# Reshaping a nanobody's interface with a TNase-like protein

The starting design is a nanobody (VHH) that sits against helices and neighboring loops of a TNase-like domain-containing protein from Sphingomonadales. All structures and binding outcomes here are predictions from a modeled interface, not measurements.

Target: MSLLLSAAALAIAVCPPPPTRRETCVHDGDTVWIDREKIRLLEIDAPELDATDPDERRRAILARARLVALLDGEAVIIRRDGHDCFGRTLARIETAQGDVGQALLREGLAEAYRGERHPCG

Starting binder: EVQLVESGGGLVQAGGSLRLSCAASGFTDDLSIDYWYRQAPGKQRVVVASIISDGIITYSNSVKGRFTISRDNAKNTVYLQMNSLKPEDTAVYYCARMSLSGDVVYYHWGQGTQVTVSS

Structure prediction before any mutation:
């Protein structure tokens, strides 16, 4: 006799617009909500949805859509590594196909985080 | 009406080369990313190469230096040149496109083409 225990696969899509509560959804190419926890993916910098450059905005839309595709239907392992000054959990997220942040980087939908951003405050 | 059609697969000896083609038709996208995936027997489908329509190219570590992705915009065709083939490259190869038209993202797959590398 065996008991089959399986991790639940994520059901995830693009985050709904306000005022709908964000529980499990992709905000943009480097920010995702899982079970009401806001996660910032480590080591990558996705294009900005509100960038002034329209080519950057278009790449940002694709990056967000790709992150949904990488996560939806997958069991995940979240490897947390602290918080940023905005209260987001810093983490890597892994699926059976590997680290989703590295997939975006490898596919040209994100850049390596180079530490050029100003510190909080 | 939108199609991706792979061709160029086959049987080749280790050390040999193949060129895969992915002909795209019916797309009216503003920006796209084309992928080559492969799925070996009993394994998950994984990305081996990608190219964004503005020219950014990436490869998985397992194929870097041996495979070259390219795109002919006039023919709307993406290629995968596979050199120095190894038995572990044996898989069904799929092309895929994630495309943006207006604010809407579309994701399409080809039917796949078999590549078999004999030792």
């Amino acid at each position: 006799m065996s008991l089959l225990l399986s991790a639940a696969a994520l059901a995830i899509a693009v985050c709904p617009p306000p005022p709908t509560r964000r529980e499990t959804c992709v905000h943009d190419g480097d920010t995702v909500w899982i079970d009401r926890e806001k996660i910032r993916l480590l080591e990558i910098d996705a294009p900005e949805l509100d960038a002034t450059d329209p080519d950057e905005r278009r790449r940002a839309i694709l990056a967000r859509a790709r992150l949904v595709a990488l996560l939806d239907g997958e069991a995940v392992i979240i490897r947390r590594d602290g918080h940023d000054c905005f209260g987001r959990t810093l983490a890597r997220i892994e699926t059976a196909q590997g680290d989703v942040g590295q997939a975006l980087l490898r596919e040209g939908l994100a850049e390596a985080y180079r530490g050029e951003r100003h510190p909080c405050g | 009406e939108v199609q991706l059609v792979e061709s160029g697969g086959g049987l080749v000896q280790a050390g040999g080369s193949l060129r895969l083609s992915c002909a795209a038709s019916g797309f009216t996208d503003d920006l796209s990313i084309d992928y080559w995936y492969r799925q070996a027997p009993g394994k998950q489908r994984v990305v081996v190469a990608s190219i964004i329509s503005d020219g950014i190219i990436t490869y998985s570590n397992s194929v870097k230096g041996r495979f070259t992705i390219s795109r002919d915009n006039a023919k709307n065709t993406v290629y995968l040149q596979m050199n120095s083939l190894k038995p572990e490259d044996t898989a069904v190869y799929y092309c895929a496109r994630m495309s943006l038209s207006g604010d809407v993202v579309y994701y399409h797959w080809g039917q796949g083409t078999q590549v078999t590398v004999s030792s």

Numbering runs sequentially along each chain, not by an antibody scheme. The binder's L31 (CDR1) and M98, L100 and V105 (CDR3) cover the target helix running from R58 through R66. Binder Y35, S50 and T58 hydrogen-bond to a second patch, at target R106 and E107. Binder Y37 and Y107 hydrogen-bond to target R66, and binder D54 forms a salt bridge with target R59.

Each variant makes swaps in the working design, the best binder so far.

## 1. S50→D + T58→R

In CDR2, S50 hydrogen-bonds to the target's E107 backbone, and T58 to its R106 backbone. The pair is computed to be highly unfavorable. No reliable binding arrangement emerges, so there are no new contacts to read and neither charge can be singled out.

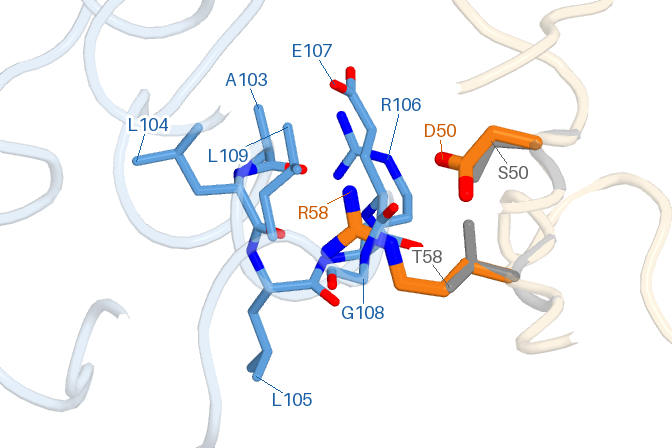
S50→D + T58→R is overlaid on the earlier pose near target R106, E107 and G108, with old side chains gray, new ones orange and target residues blue. Throughout, dashed lines are the polar contacts of just the one model drawn; only those that persist from model to model count as bonds in the text.

## 2. S50→D

Here only S50, the partner of the target's E107 backbone, changes. This variant is also expected to be a much weaker binder, again without a dependable pose. Aspartate alone is enough to do the damage, perhaps because it cannot donate serine's hydrogen bond and brings negative charge near a glutamate.

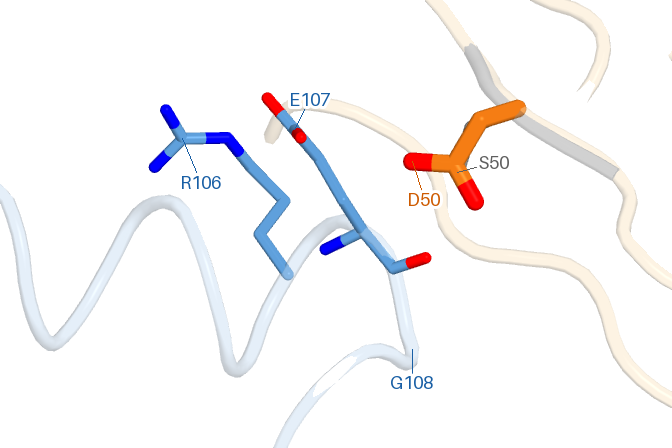
S50→D is overlaid on the earlier pose beside target R106, E107 and G108.

## 3. I52→N

I52 in CDR2 only grazes target G108. Asparagine here is computed to be highly favorable and enters the working design. It hydrogen-bonds to the target's E107 backbone, although binder T58 loses its bond to target R106. An exposed backbone probably suits a polar amide better than a hydrocarbon.

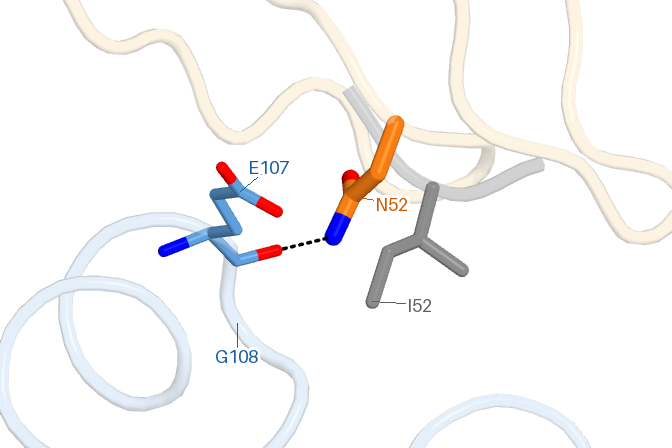
I52→N is shown with target E107 and G108.

## 4. L100→I

In the working design, CDR3's L100 rests against target R58. The isoleucine variant is expected to be a stronger binder, and the swap is kept. I100 reaches target I61 and L62 as well as R58. The two side chains are the same size, so branching nearer the backbone likely fits this helix better.

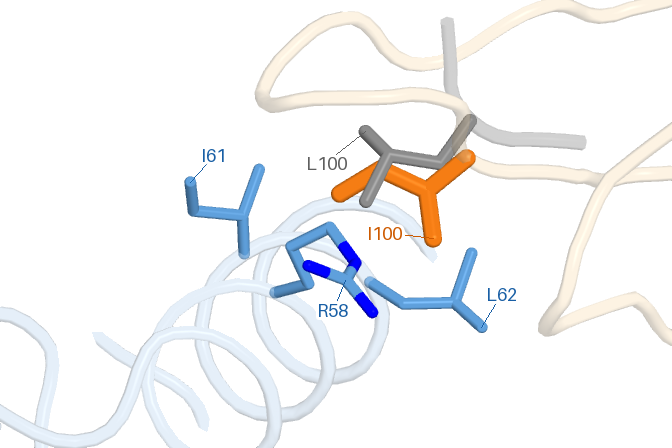
L100→I is shown against target R58, I61 and L62.

## 5. I100→Q

Glutamine replaces the isoleucine lying against target R58, I61 and L62. The swap is computed to be strongly unfavorable. Q100 hydrogen-bonds to the target's R58 backbone but leaves I61, while the backbone of binder V47 gains a bond to target Q97. These bonds apparently cannot repay the cost of putting a polar group on a hydrophobic patch.

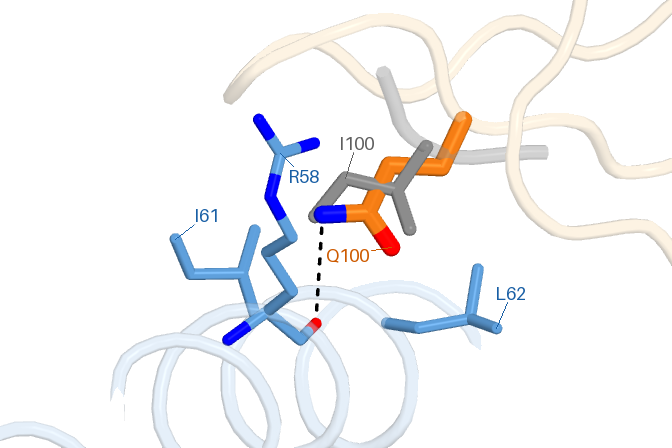
I100→Q appears beside target R58, I61 and L62.

## 6. I33→R + V105→Y

I33 in CDR1 touches target L109, and V105 in CDR3 touches target I61 and A65. A much weaker binder is expected. The variant cannot be placed with confidence; a buried charge or a crowded ring could be responsible, but the swaps are not separated.

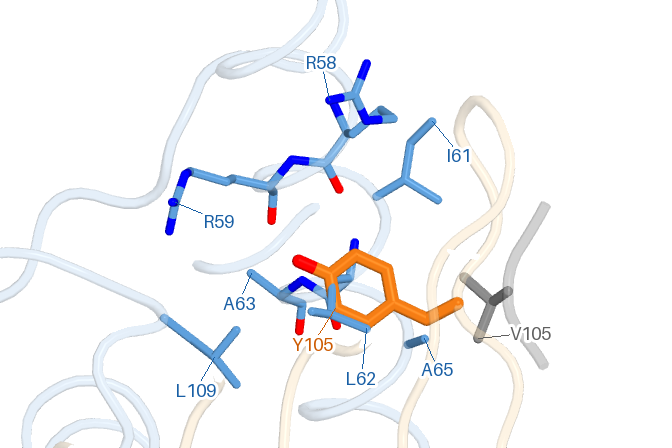
V105→Y is superimposed on the earlier pose near target I61, L62 and A65.

## 7. I100→L + Y107→K

In CDR3, I100 covers target R58, I61 and L62, while Y107 hydrogen-bonds to the target's A65 backbone. Together the swaps are computed to be very unfavorable. L100 misses target L62, and K107 loses the hydrogen bond, merely brushing target A69. Leucine has already trailed isoleucine, and removing the tyrosine may add to that cost.

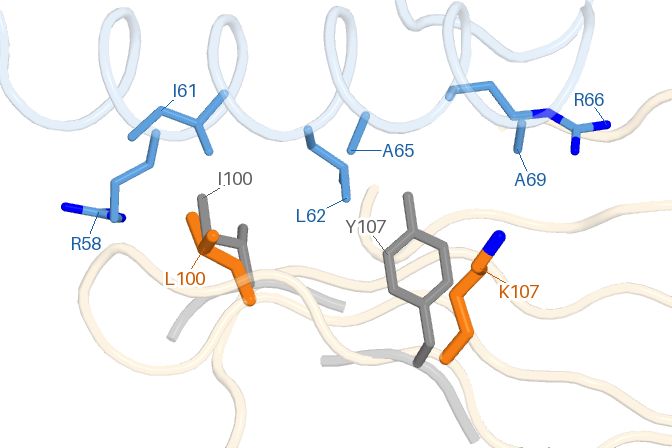
I100→L + Y107→K is shown along target R58, I61, L62, A65 and A69.

## 8. S50→R + I100→W

Binder S50 now only skims target E107, while I100 sits on target R58, I61 and L62. This variant is expected to be a far weaker binder, and it has no trustworthy pose. Both replacements are much larger, so crowding at either site is plausible.

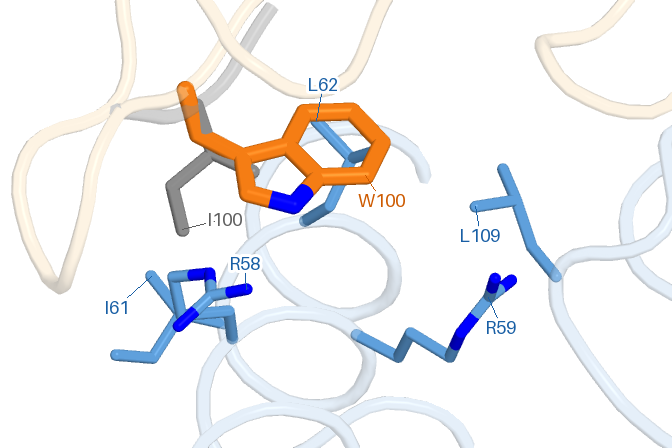
I100→W is laid onto the earlier pose near target R58, I61 and L62.

## 9. I33→Y + D103→F

I33 contacts target L109, and D103 in CDR3 contacts target I61. The combination is computed to be favorable, and both swaps join the working design. Y33 adds target L62, while F103 extends to target R57 and R58. Binder M98 also gains target L109, though binder L31 leaves target R58. The rings probably cover more nonpolar surface, including the arginines' hydrocarbon stems, but the credit belongs to the pair.

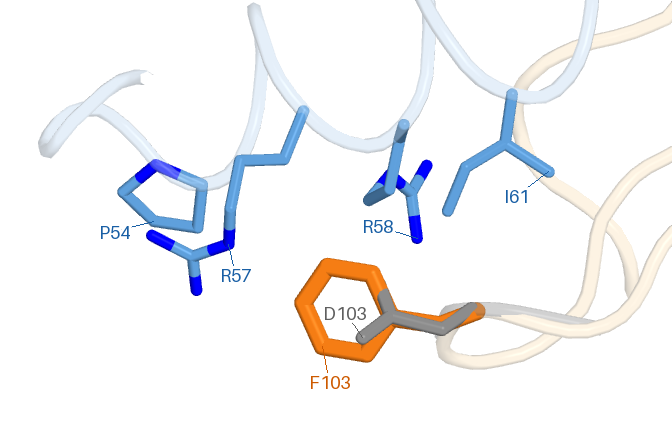
D103→F is shown with target P54, R57, R58 and I61.

## 10. Y33→N

Y33 spans target L62 and L109. With asparagine there, the design is expected to be a weaker binder. N33 keeps L109 and hydrogen-bonds to the target's E107 backbone, but gives up L62; binder Y107 also loses its bond to target A65. A ring's bulk seems more useful here than the new polar contact.

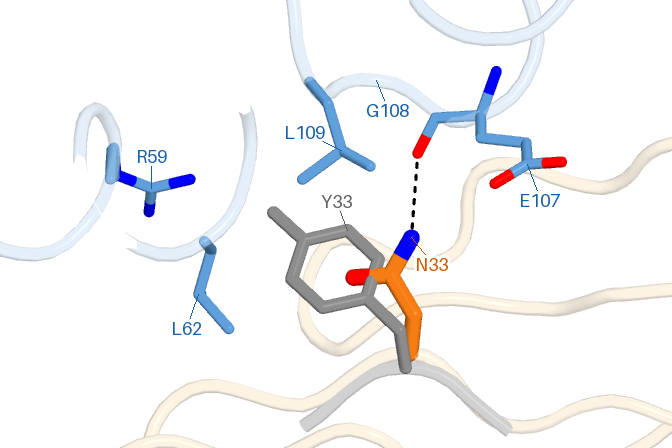
Y33→N appears among target L62, E107 and L109.

## 11. Y33→F

This swap removes only the hydroxyl from the ring touching target L62 and L109. It is computed to be about neutral, so tyrosine stays. F33 retains L109 but not L62, suggesting that the ring matters more than either the hydroxyl or that particular contact.

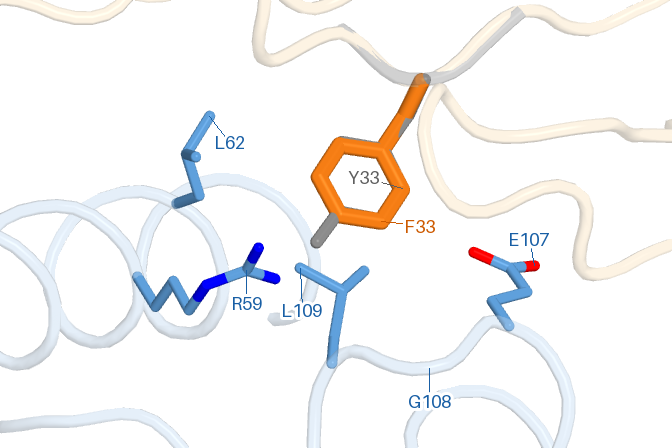
Y33→F appears among target L62, E107 and L109.

## 12. L31→D + I100→L

CDR1's L31 lies against target R59 and L62, near I100's patch of R58, I61 and L62. The result is computed to be strongly unfavorable. D31 barely reaches target R58, and L100 loses I61. Binder F103 leaves target R57 and R58, although binder I56 picks up target E107. Aspartate finds no salt bridge despite the nearby arginines, and lost hydrophobic coverage likely explains the pair's cost.

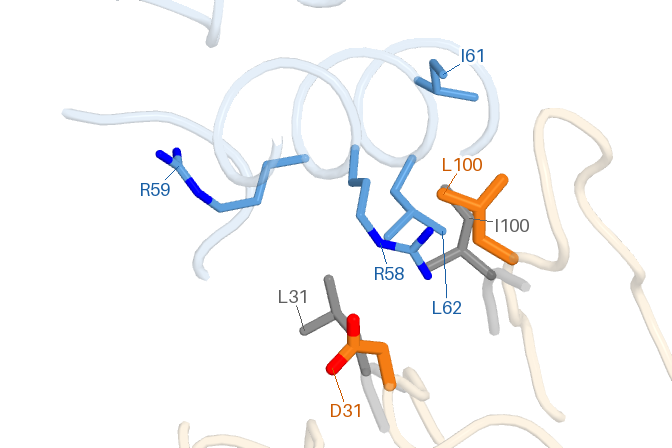
L31→D + I100→L is shown against target R58, R59, I61 and L62.

## 13. S99→V

S99 in CDR3 makes only glancing contact with target L62. The valine variant is expected to be a much weaker binder. V99 is equally peripheral, so its own contacts do not explain the result. Binder F103 loses target R57 and binder Y107 loses its bond to target A65, which may reflect an altered loop shape.

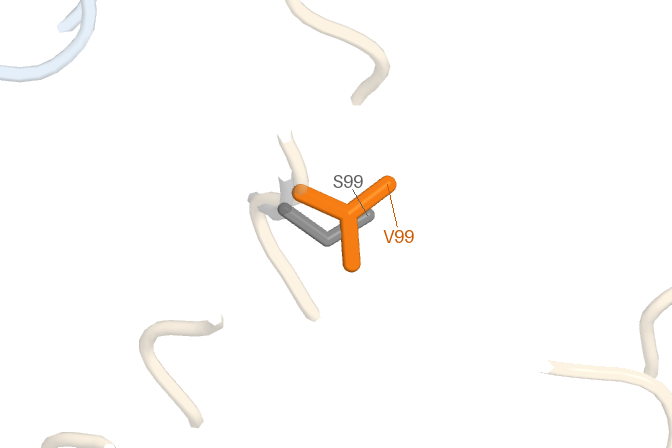
S99→V is shown with no target residue close enough to draw.

## 14. Y33→P + I100→V

Y33 meets target L62 and L109, and I100 meets target R58, I61 and L62. These swaps are computed to be highly unfavorable, leaving no credible pose. Proline could distort CDR1 and the shorter valine could underfill its site, but their separate effects are unknown.

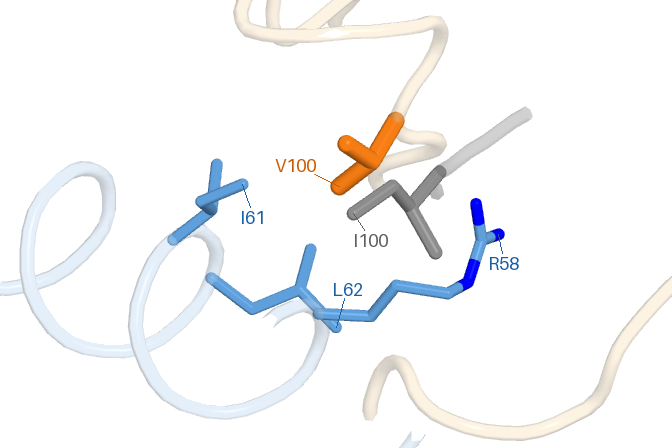
I100→V is shown with target R58, I61 and L62.

## 15. I100→W + Y107→V

I100 occupies the target's R58, I61 and L62 patch, while Y107 bonds to its A65 backbone and leans on A69. A far weaker binder is expected. W100 scarcely meets target L62, and V107 has no lasting contact. Binder F103 leaves target R57 and R58, and framework Q44 loses its bond to target E74. Meanwhile binder L31 gains target R58, and Y33 bonds to target R59. Such scattered changes suggest that the binder shifts, perhaps to accommodate tryptophan.

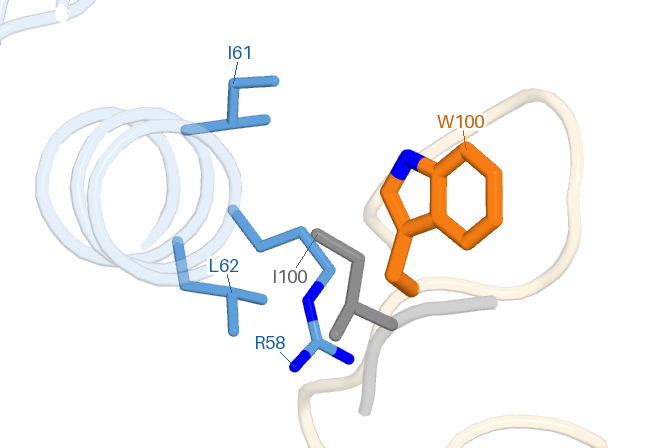
I100→W appears beside target R58, I61 and L62.

## 16. M98→F + F103→E

In CDR3, M98 touches target L62, R66 and L109, and F103 touches target R57, R58 and I61. The pair is computed to be unfavorable. F98 trades L109 for A65; E103 forms a salt bridge with R57 but leaves R58. Binder N52 and Y107 lose their bonds to the target backbone, while Y33 gains one at target G108. The new polar contacts probably fall short of replacing what is lost.

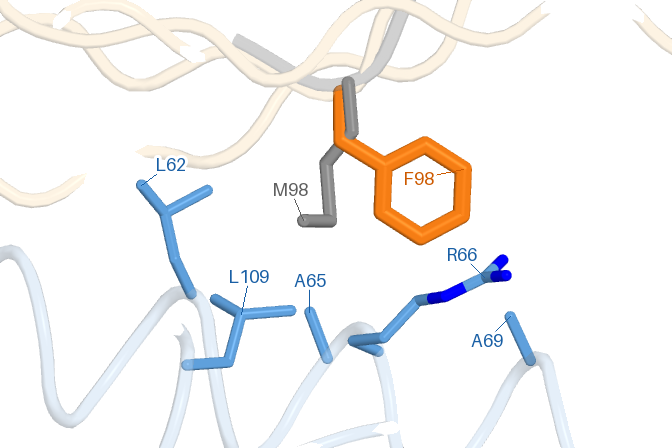
M98→F is shown among target L62, A65, R66 and L109.

## 17. D30→Y

D30 in CDR1 just brushes target R58. The swap is computed to be roughly neutral and is not kept. Y30 hydrogen-bonds to target D55 while binder Y107 loses its bond to target A65, changes that may cancel.

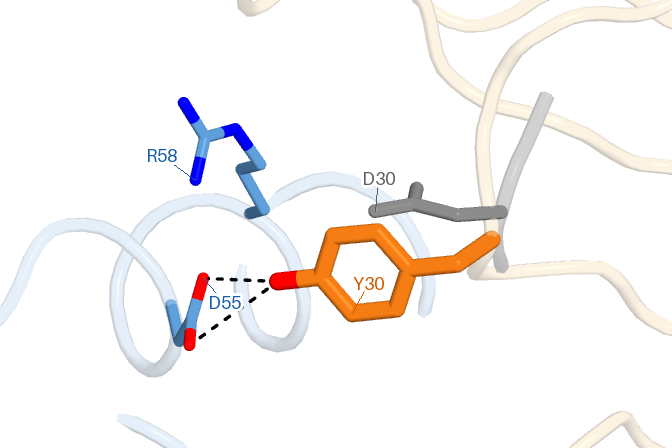
D30→Y is shown with target D55 and R58.

## The final design and what the target favors

The best design carries I33→Y + I52→N + L100→I + D103→F. It has a confidently modeled interface and is expected to be a much stronger binder than the start.

Final binder: EVQLVESGGGLVQAGGSLRLSCAASGFTDDLSYDYWYRQAPGKQRVVVASINSDGIITYSNSVKGRFTISRDNAKNTVYLQMNSLKPEDTAVYYCARMSISGFVVYYHWGQGTQVTVSS

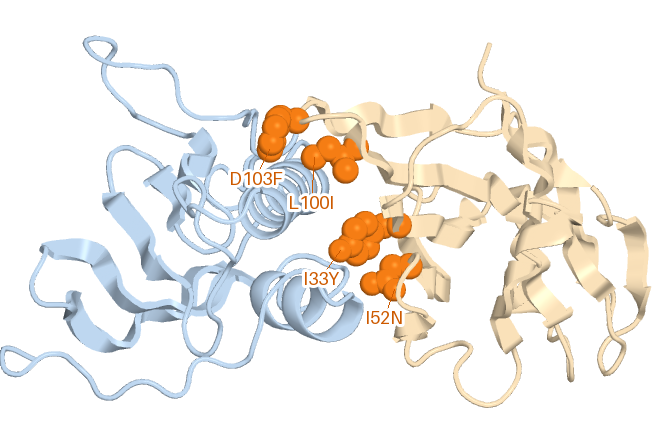
The final complex shows the target in pale blue and the binder in pale orange, with side chains changed from the start as orange spheres.

The predictions favor well-fitted hydrophobic side chains along the target's R57 to A65 stretch. Isoleucine is the best residue tried at binder position 100, accompanied by L31, M98, F103 and V105. At binder position 33, tyrosine or phenylalanine serves about equally beside target L109.

Around that core, they favor neutral hydrogen-bonding groups: binder N52 for the target's E107 backbone, with binder Y107 retained at the A65 backbone. Binder Y35, Y37 and D54 also supply polar contacts, though no variant tests them.

They disfavor aspartate at binder position 50, asparagine at 33, glutamine at 100 and valine at 99, even though 99 hardly meets the target. Charges at 31, 33, 103 or 107 and tryptophan at 100 also warrant caution, with evidence only from paired swaps. In these models, a new hydrogen bond looks most useful when it costs no hydrophobic packing.